Designing a minibinder against a MucR family transcriptional regulator

How do you grip a helical surface where small, polar serines lie among greasy side chains? That is the problem at this site on a MucR family transcriptional regulator from the Rhizobium/Agrobacterium group, which a 66-residue minibinder meets with two helices. All structures and outcomes here are computed, with nothing measured in a lab.

Target: MDVIQTAPRNDMLIQLASNIVSSYLSNHNVQAQEIPGLIKAAYMALQSPVTEASETARQEPAVPVSKSIDKNGLFIVCLEDGKQFKSMKRHLSNVYKMTPEQYREKWNLPAGYPMVAPEYAKRRSMLAKEMGLGKGNSTRAA

Starting binder: QSEAEREALKKRLKANLTRAIATTLRKMSAIKKSGDKSARARRRMRFLYRTLTRLTYRLLEVMLSD

Predicted complex (target, then binder):
């Protein structure tokens, strides 16, 4: 049902930008040199639709906070976009430029709210322990 | 090697598409200035507008491949 593609492809934005710019060009005198820059600017504006001062209003989380941590500890759901992760730190930094502390403050989360799925963290810790116990003597034991 | 060739091709394509857009706009302006409101002129204006939209779409595609 919701397979009606919501692909991250830019085709819809490209078509929309070209329609807007075509209408503008047909009604305004624009030097030929400015046309590529105008088209790109229109696309960039559509790509990041911003209402004024967008974060000043209350923002609803993508999922309820109570459902953001898997009951079995296998993943954490990002409140910004609803995507599932085993570790959110890199996602928050790369996509939202946000530290874990800023994320917790934004959503009124407790200071102990995890950025790593509890079961994933346990497996990672156990793996590190196994490597230390295994007397890992490889030729490039680095 | 092929990076420089690809860049040069993109620059040429951008310039050609920009020129085609400018030419299309000139033709549309000429129809507007002529005052010709016949059915034939309206059909030509619609064709030119569709052409304009395709050219702007194409130009944006080329630029986004950067």
């Amino acid at each position: 049902m919701d397979v009606i593609q919501t692909a991250p492809r830019n085709d819809m934005l490209i078509q929309l930008a070209s329609n807007i710019v075509s209408s503008y060009l047909s009604n305004h005198n624009v030097q030929a040199q400015e046309i590529p820059g105008l088209i790109k600017a229109a696309y960039m504006a559509l790509q990041s639709p911003v209402t004024e001062a967008s974060e000043t209003a209350r923002q609803e989380p993508a999922v309820p906070v109570s459902k953001s941590i898997d009951k079995n500890g296998l993943f954490i759901v990002c409140l910004e976009d609803g995507k599932q992760f085993k570790s959110m730190k890199r996602h928050l930094s790369n996509v939202y430029k946000m530290t874990p502390e800023q994320y917790r403050e934004k959503w009124n989360l407790p200071a102990g709210y995890p950025m790593v799925a509890p079961e994933y963290a346990k497996r990672r810790s156990m793996l590190a322990k196994e490597m230390g116990l295994g007397k890992g003597n490889s030729t490039r034991a680095a | 090697q092929s990076e420089a060739e690809r860049e040069a091709l993109k620059k040429r394509l951008k310039a050609n598409l920009t020129r085609a857009i400018a030419t299309t706009l000139r033709k549309m302006s000429a129809i507007k200035k002529s005052g010709d409101k016949s059915a034939r002129a309206r059909r030509r204006m619609r064709f030119l507008y569709r052409t304009l939209t395709r050219l702007t779409y194409r130009l944006l595609e080329v630029m986004l491949s950067d």

Each variant is made from, and compared with, the best design so far, called the template. Mutations are always in the binder.

1. Which better describes the variant with isoleucine in place of Thr56: a stronger predicted binder than the template, or a weaker one? Result: a much stronger one. On helix 2, threonine touches target Ser18 and Ile39 and hydrogen-bonds to target Ser22. Isoleucine gives up that bond but packs against all three and reaches target Val21, suggesting that nonpolar bulk is worth more here. This variant becomes the template.

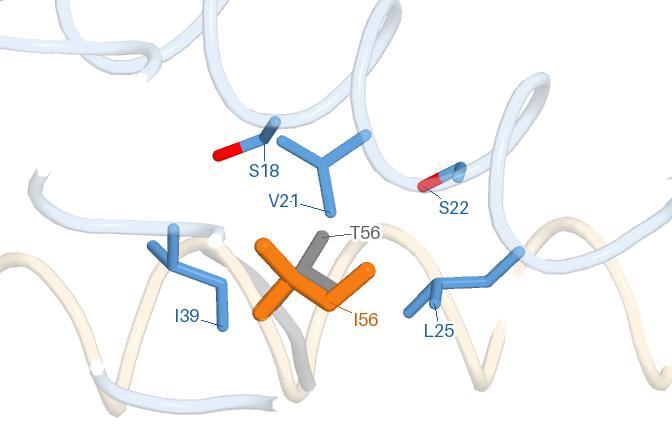
Isoleucine (orange) in place of Thr56 (gray), with target Ser18, Val21, Ser22 and Ile39 (blue). The close-ups each come from a single predicted structure, whose polar contacts are dashed; the text counts only contacts that most of the models share.

2. Suppose asparagine stands in place of Met28 and glutamine in place of Lys32. Is predicted binding poorer? Result: yes, far poorer. In the template's helix 1, Met28 grazes target Ser26 and Lys32 hydrogen-bonds to its backbone. The variant cannot be placed reliably, and either mutation could be responsible.

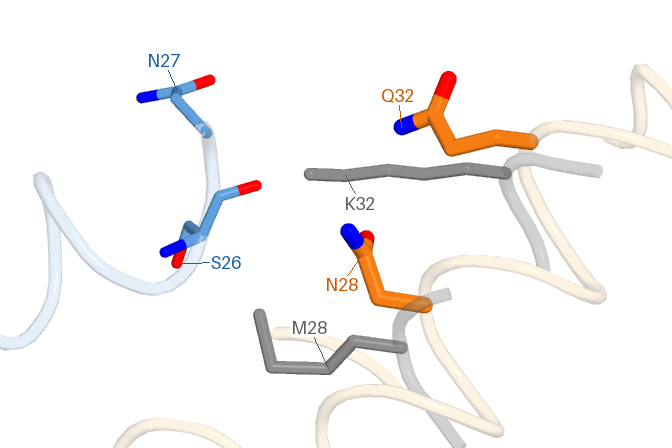
Asn28 and Gln32, overlaid on the template's pose, with target Ser26 and Asn27.

3. Is the modelled interaction reinforced by leucine in place of Tyr57? Result: no, it is greatly undermined. This helix 2 tyrosine lies against target Ile14, Gln15 and Ser18, with a backbone hydrogen bond to the last. Leucine only brushes them, probably lacking the ring's reach.

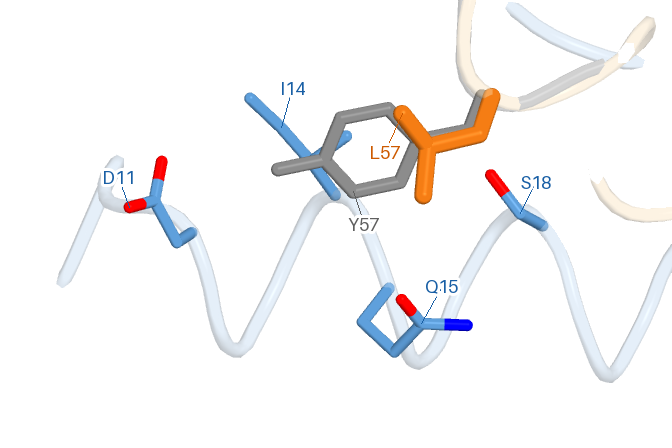
Leucine in place of Tyr57, with target Ile14, Gln15 and Ser18.

4. With tyrosine in place of Leu64, which word fits predicted binding: stronger or weaker? Result: much weaker. Leucine, near the end of helix 2, nestles against target Ile14 and Tyr43. A larger, more polar ring may not fit, though no dependable structure shows this.

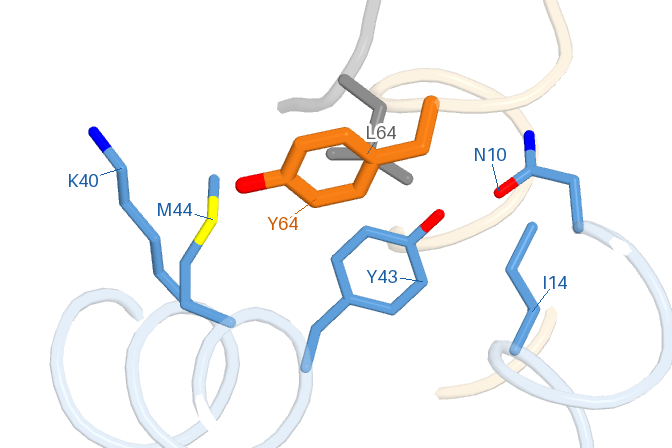
Tyrosine in place of Leu64, with target Ile14 and Tyr43.

5. Should you expect tryptophan in place of Ile21, plus leucine in place of Thr53, to boost binding? Result: no, expect a steep decline. Ile21, on helix 1, touches target Ile35, while Thr53, on helix 2, meets target Ser18 and hydrogen-bonds to target Ser22. Crowding or a lost bond could explain it, but the variant's position is uncertain.

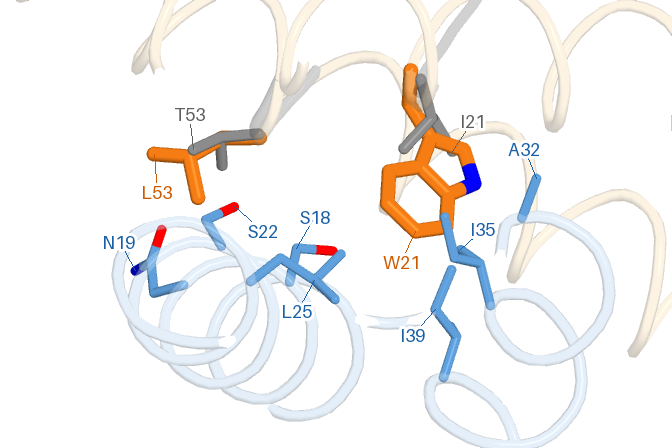
Trp21 and Leu53, overlaid on the template's pose, with target Ser18, Ser22 and Ile35.

6. How does threonine in place of Lys32 stack up against the template on predicted binding? Result: far behind it. No convincing complex emerges, this time with Lys32 changed alone. Threonine is probably too short to reach the backbone of target Ser26.

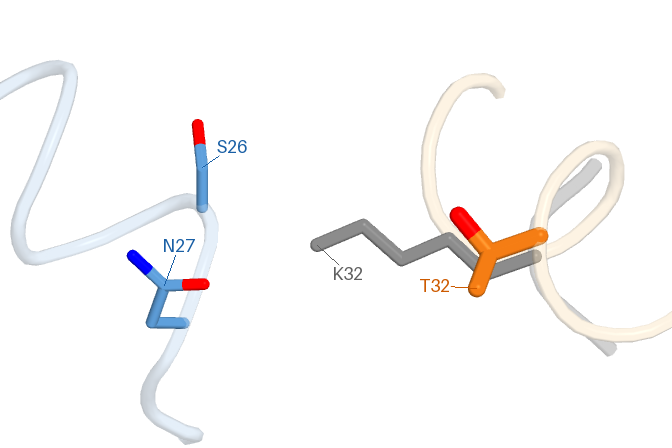
Threonine in place of Lys32, with target Ser26 and Asn27.

7. Does serine in place of Leu52 make a stronger predicted binder, or a weaker one? Result: a much weaker one. Leucine packs against target Ser22 from helix 2, and without it the binder's placement is unclear. Even a polar target residue can apparently favor a nonpolar neighbor.

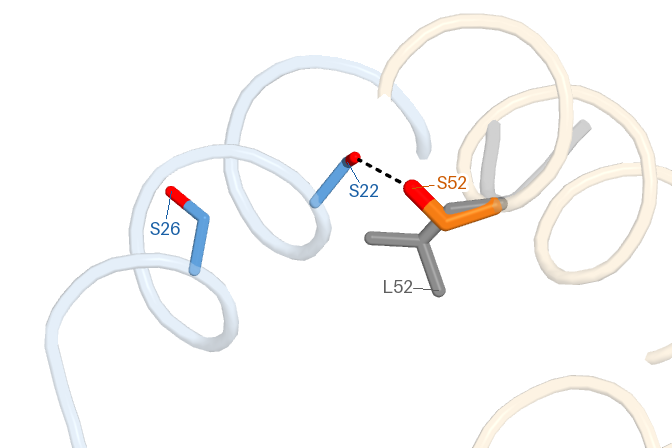
Serine in place of Leu52, with target Ser22 and Ser26.

8. Suppose valine stands in place of Ile56. Is this a poorer binder in the prediction? Result: yes, a poorer one. Valine keeps target Ser18, Val21 and Ile39 but loses target Ser22, so isoleucine's extra carbon seems to complete the fit.

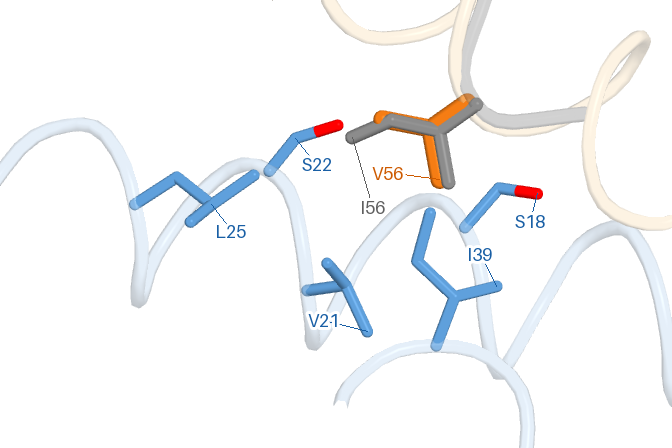
Valine in place of Ile56, with target Ser18, Val21, Ser22 and Ile39.

9. Is the modelled interaction reinforced by lysine in place of Tyr49? Result: no, it is left about as is. On helix 2, tyrosine touches target Ser22 and Ser23 and hydrogen-bonds to the latter's backbone. Lysine merely skims target Ser22 and Ser26, but binder Met28 now settles against that Ser26, perhaps compensating. Tyr49 stays.

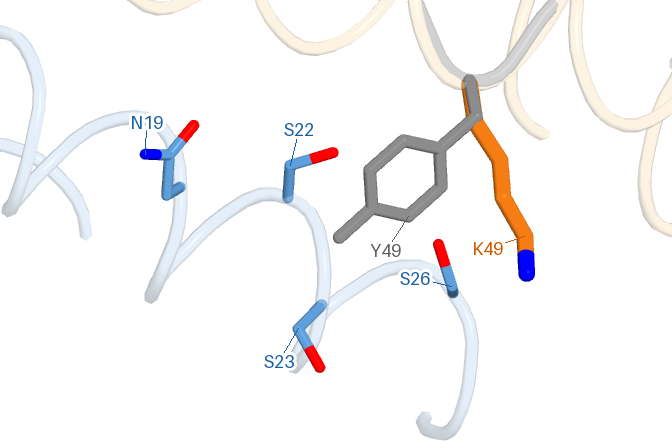
Lysine in place of Tyr49, with target Ser22, Ser23 and Ser26.

10. With lysine in place of Glu3 and glutamine in place of Asp66, is predicted binding stronger or weaker? Result: stronger. Neither position, in helix 1 and the terminal loop respectively, touches the target steadily before or after. The binder becomes more positive and its Lys14 gains contact with target Pro36, but the contacts offer no clear explanation. Both mutations enter the template.

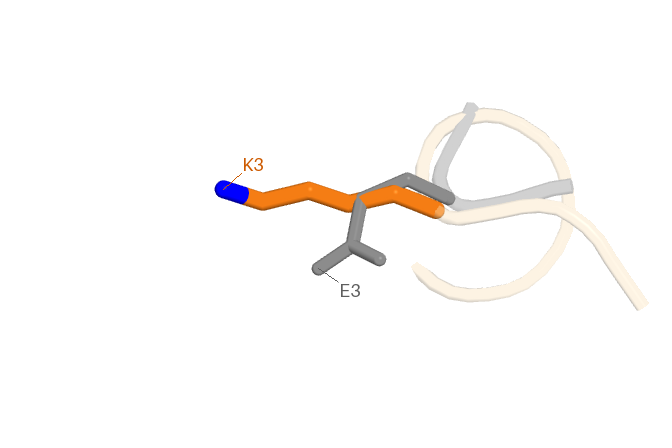
Lysine in place of Glu3, with no target residue near enough to draw.

11. Should you expect histidine in place of Lys14 to boost binding? Result: no, expect about the same. Either side chain rests on target Pro36 from helix 1, so this contact seems undemanding. The template keeps lysine.

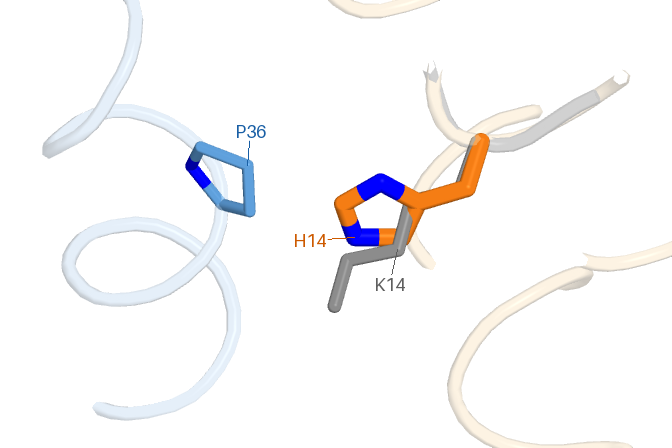
Histidine in place of Lys14, with target Pro36.

12. How does tyrosine in place of Leu59 compare with the template on predicted binding? Result: ahead of it. Both residues meet target Pro36 and Ile39 from helix 2, but with tyrosine present, binder Lys14 and Met63 lose touch with that proline. Aromatic rings often stack well on proline, which may explain the gain. Tyr59 is carried forward.

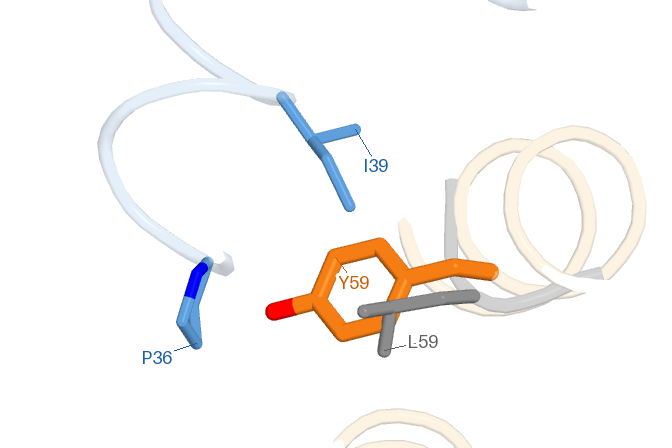
Tyrosine in place of Leu59, with target Pro36 and Ile39.

13. Which describes the variant with arginine in place of Met63: a stronger predicted binder, or a weaker one? Result: a far weaker one. Methionine, late in helix 2, lies along target Lys40. Arginine keeps the contact but brings two positive charges together, so repulsion is the likely cause.

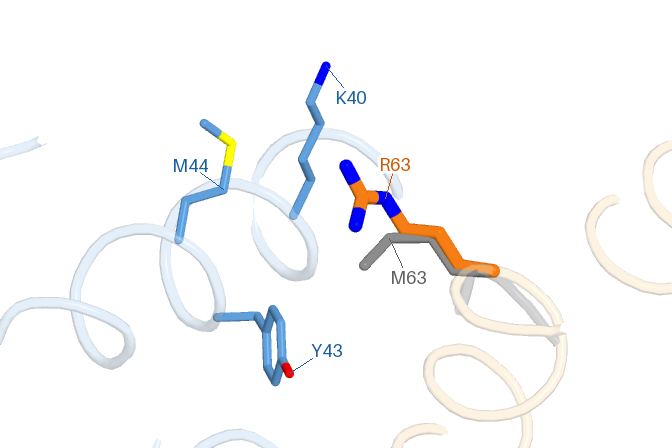
Arginine in place of Met63, with target Lys40, Tyr43 and Met44.

14. Suppose isoleucine stands in place of Lys32. Does predicted binding suffer? Result: yes, severely. The binder finds no reliable position. Isoleucine's side chain cannot hydrogen-bond to the backbone of target Ser26, again suggesting that this link matters.

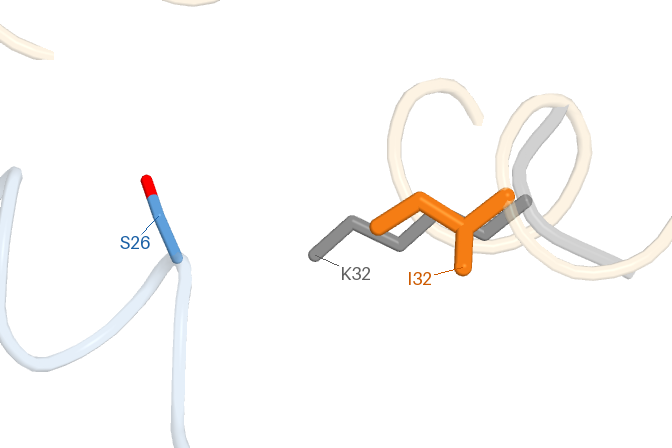
Isoleucine in place of Lys32, with target Ser26.

15. Is the modelled interaction reinforced by phenylalanine in place of Tyr59 and lysine in place of Leu60? Result: no, it is badly undermined. Phenylalanine removes a hydroxyl from the ring beside target Pro36 and Ile39. Lysine puts a charge where helix 2 meets target Ile14, Ile39 and Tyr43. Burying that charge could be costly, but there is no trustworthy structure, and the two effects cannot be separated.

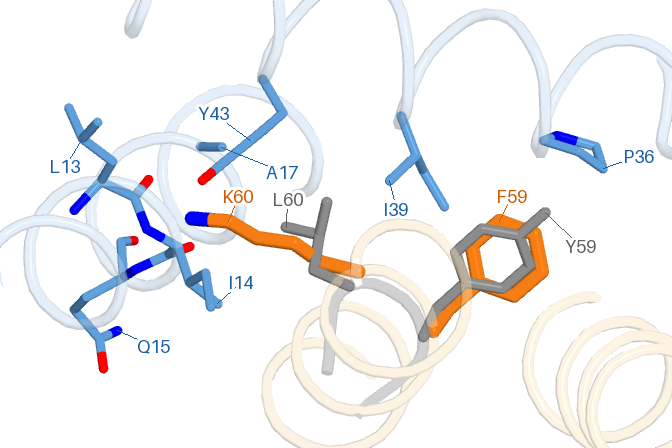
Phe59 and Lys60, overlaid on the template's pose, with target Ile14, Pro36, Ile39 and Tyr43.

16. With tyrosine in place of Leu25 and valine in place of Leu64, is predicted binding stronger or weaker? Result: weaker. On helix 1, tyrosine keeps leucine's contact with target Leu25, adds target Ile35, and hydrogen-bonds to the backbones of target His28 and Val30. Valine keeps target Tyr43 but loses target Ile14. Although other packing appears elsewhere, binder Tyr57 loses its bond to target Ser18, and binder Tyr59 leaves target Pro36. The losses seem to outweigh the gains, with neither mutation singled out.

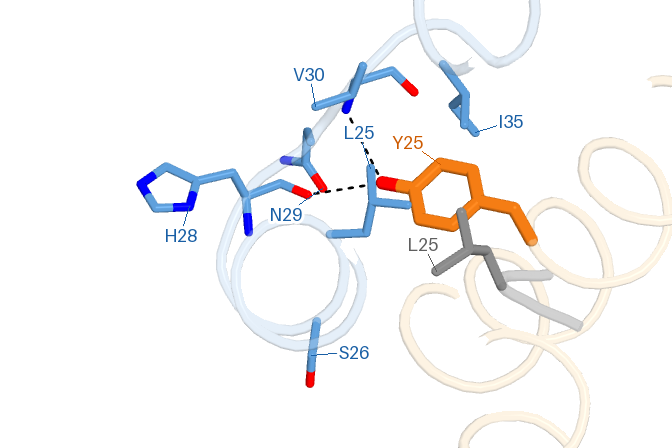
Tyrosine in place of binder Leu25, with target Leu25, His28, Val30 and Ile35.

17. Should you expect serine in place of Leu52, plus leucine in place of Thr53, to boost binding? Result: no, expect a large decline. Ser52 scarcely reaches target Ser22. Leu53 touches target Ser18, Asn19 and Ser22 but lacks threonine's hydrogen bond, and binder Tyr49 loses its bond to target Ser23. Since Ser52 is damaging alone, Leu53's share is unknown.

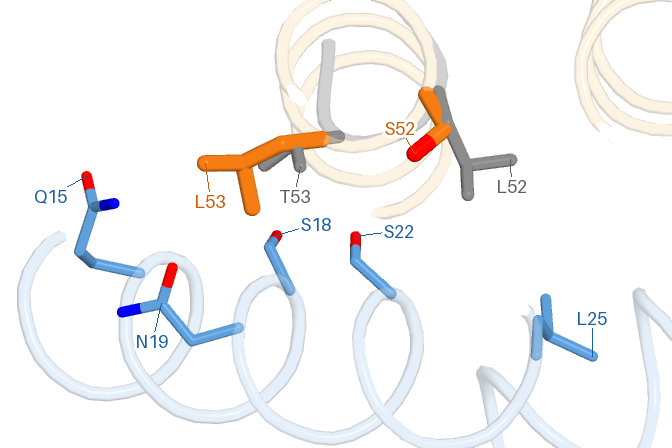
Ser52 and Leu53, with target Ser18, Asn19 and Ser22.

18. How does methionine in place of Tyr49 stack up against the template on predicted binding? Result: roughly level. Methionine still packs against target Ser22 and Ser26 but gives up hydrogen bonds to target Ser22 and Ser23, which therefore look dispensable. The template is unchanged.

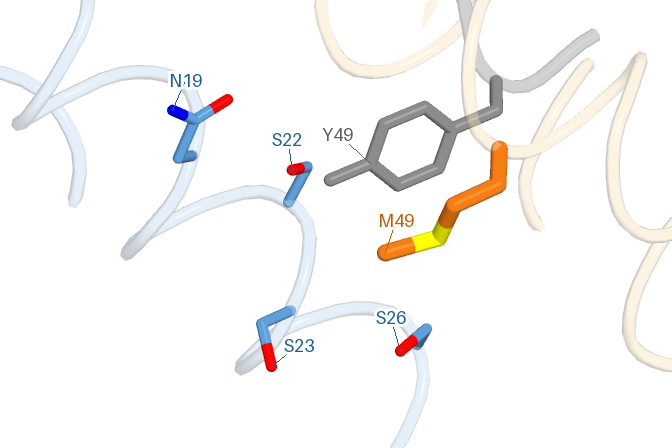
Methionine in place of Tyr49, with target Ser22, Ser23 and Ser26.

The best design overall is variant 12, which carries Lys3, Ile56, Tyr59 and Gln66. Its interface is confidently modelled, and its predicted binding is far better than the starting binder's.

Final binder: QSKAEREALKKRLKANLTRAIATTLRKMSAIKKSGDKSARARRRMRFLYRTLTRLIYRYLEVMLSQ

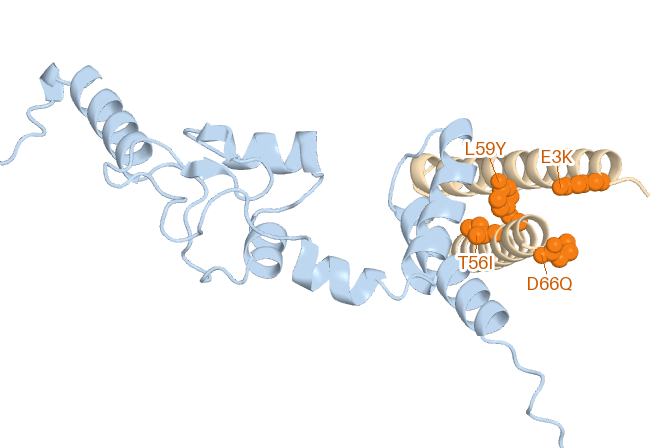
The final complex, with the target pale blue, the binder pale orange and the side chains changed from the start as orange spheres.

What does this target want? The predictions favor a largely nonpolar face on binder helix 2: isoleucine over threonine or valine at 56, leucine at 52 and 64, and tyrosine at 57 and 59, the last resting on target Pro36. Binder Thr53 and Leu60 also sit in the interface, though neither is tested alone. On helix 1, the predictions favor Lys32, whose long side chain reaches the backbone of target Ser26. Binder positions 14 and 49 tolerate the replacements tried, and Lys3 and Gln66 help as a pair for unclear reasons. To follow the predictions, avoid a positive charge at binder position 63 beside target Lys40, smaller side chains at 52, 56 or 57, and a bulky ring at 64.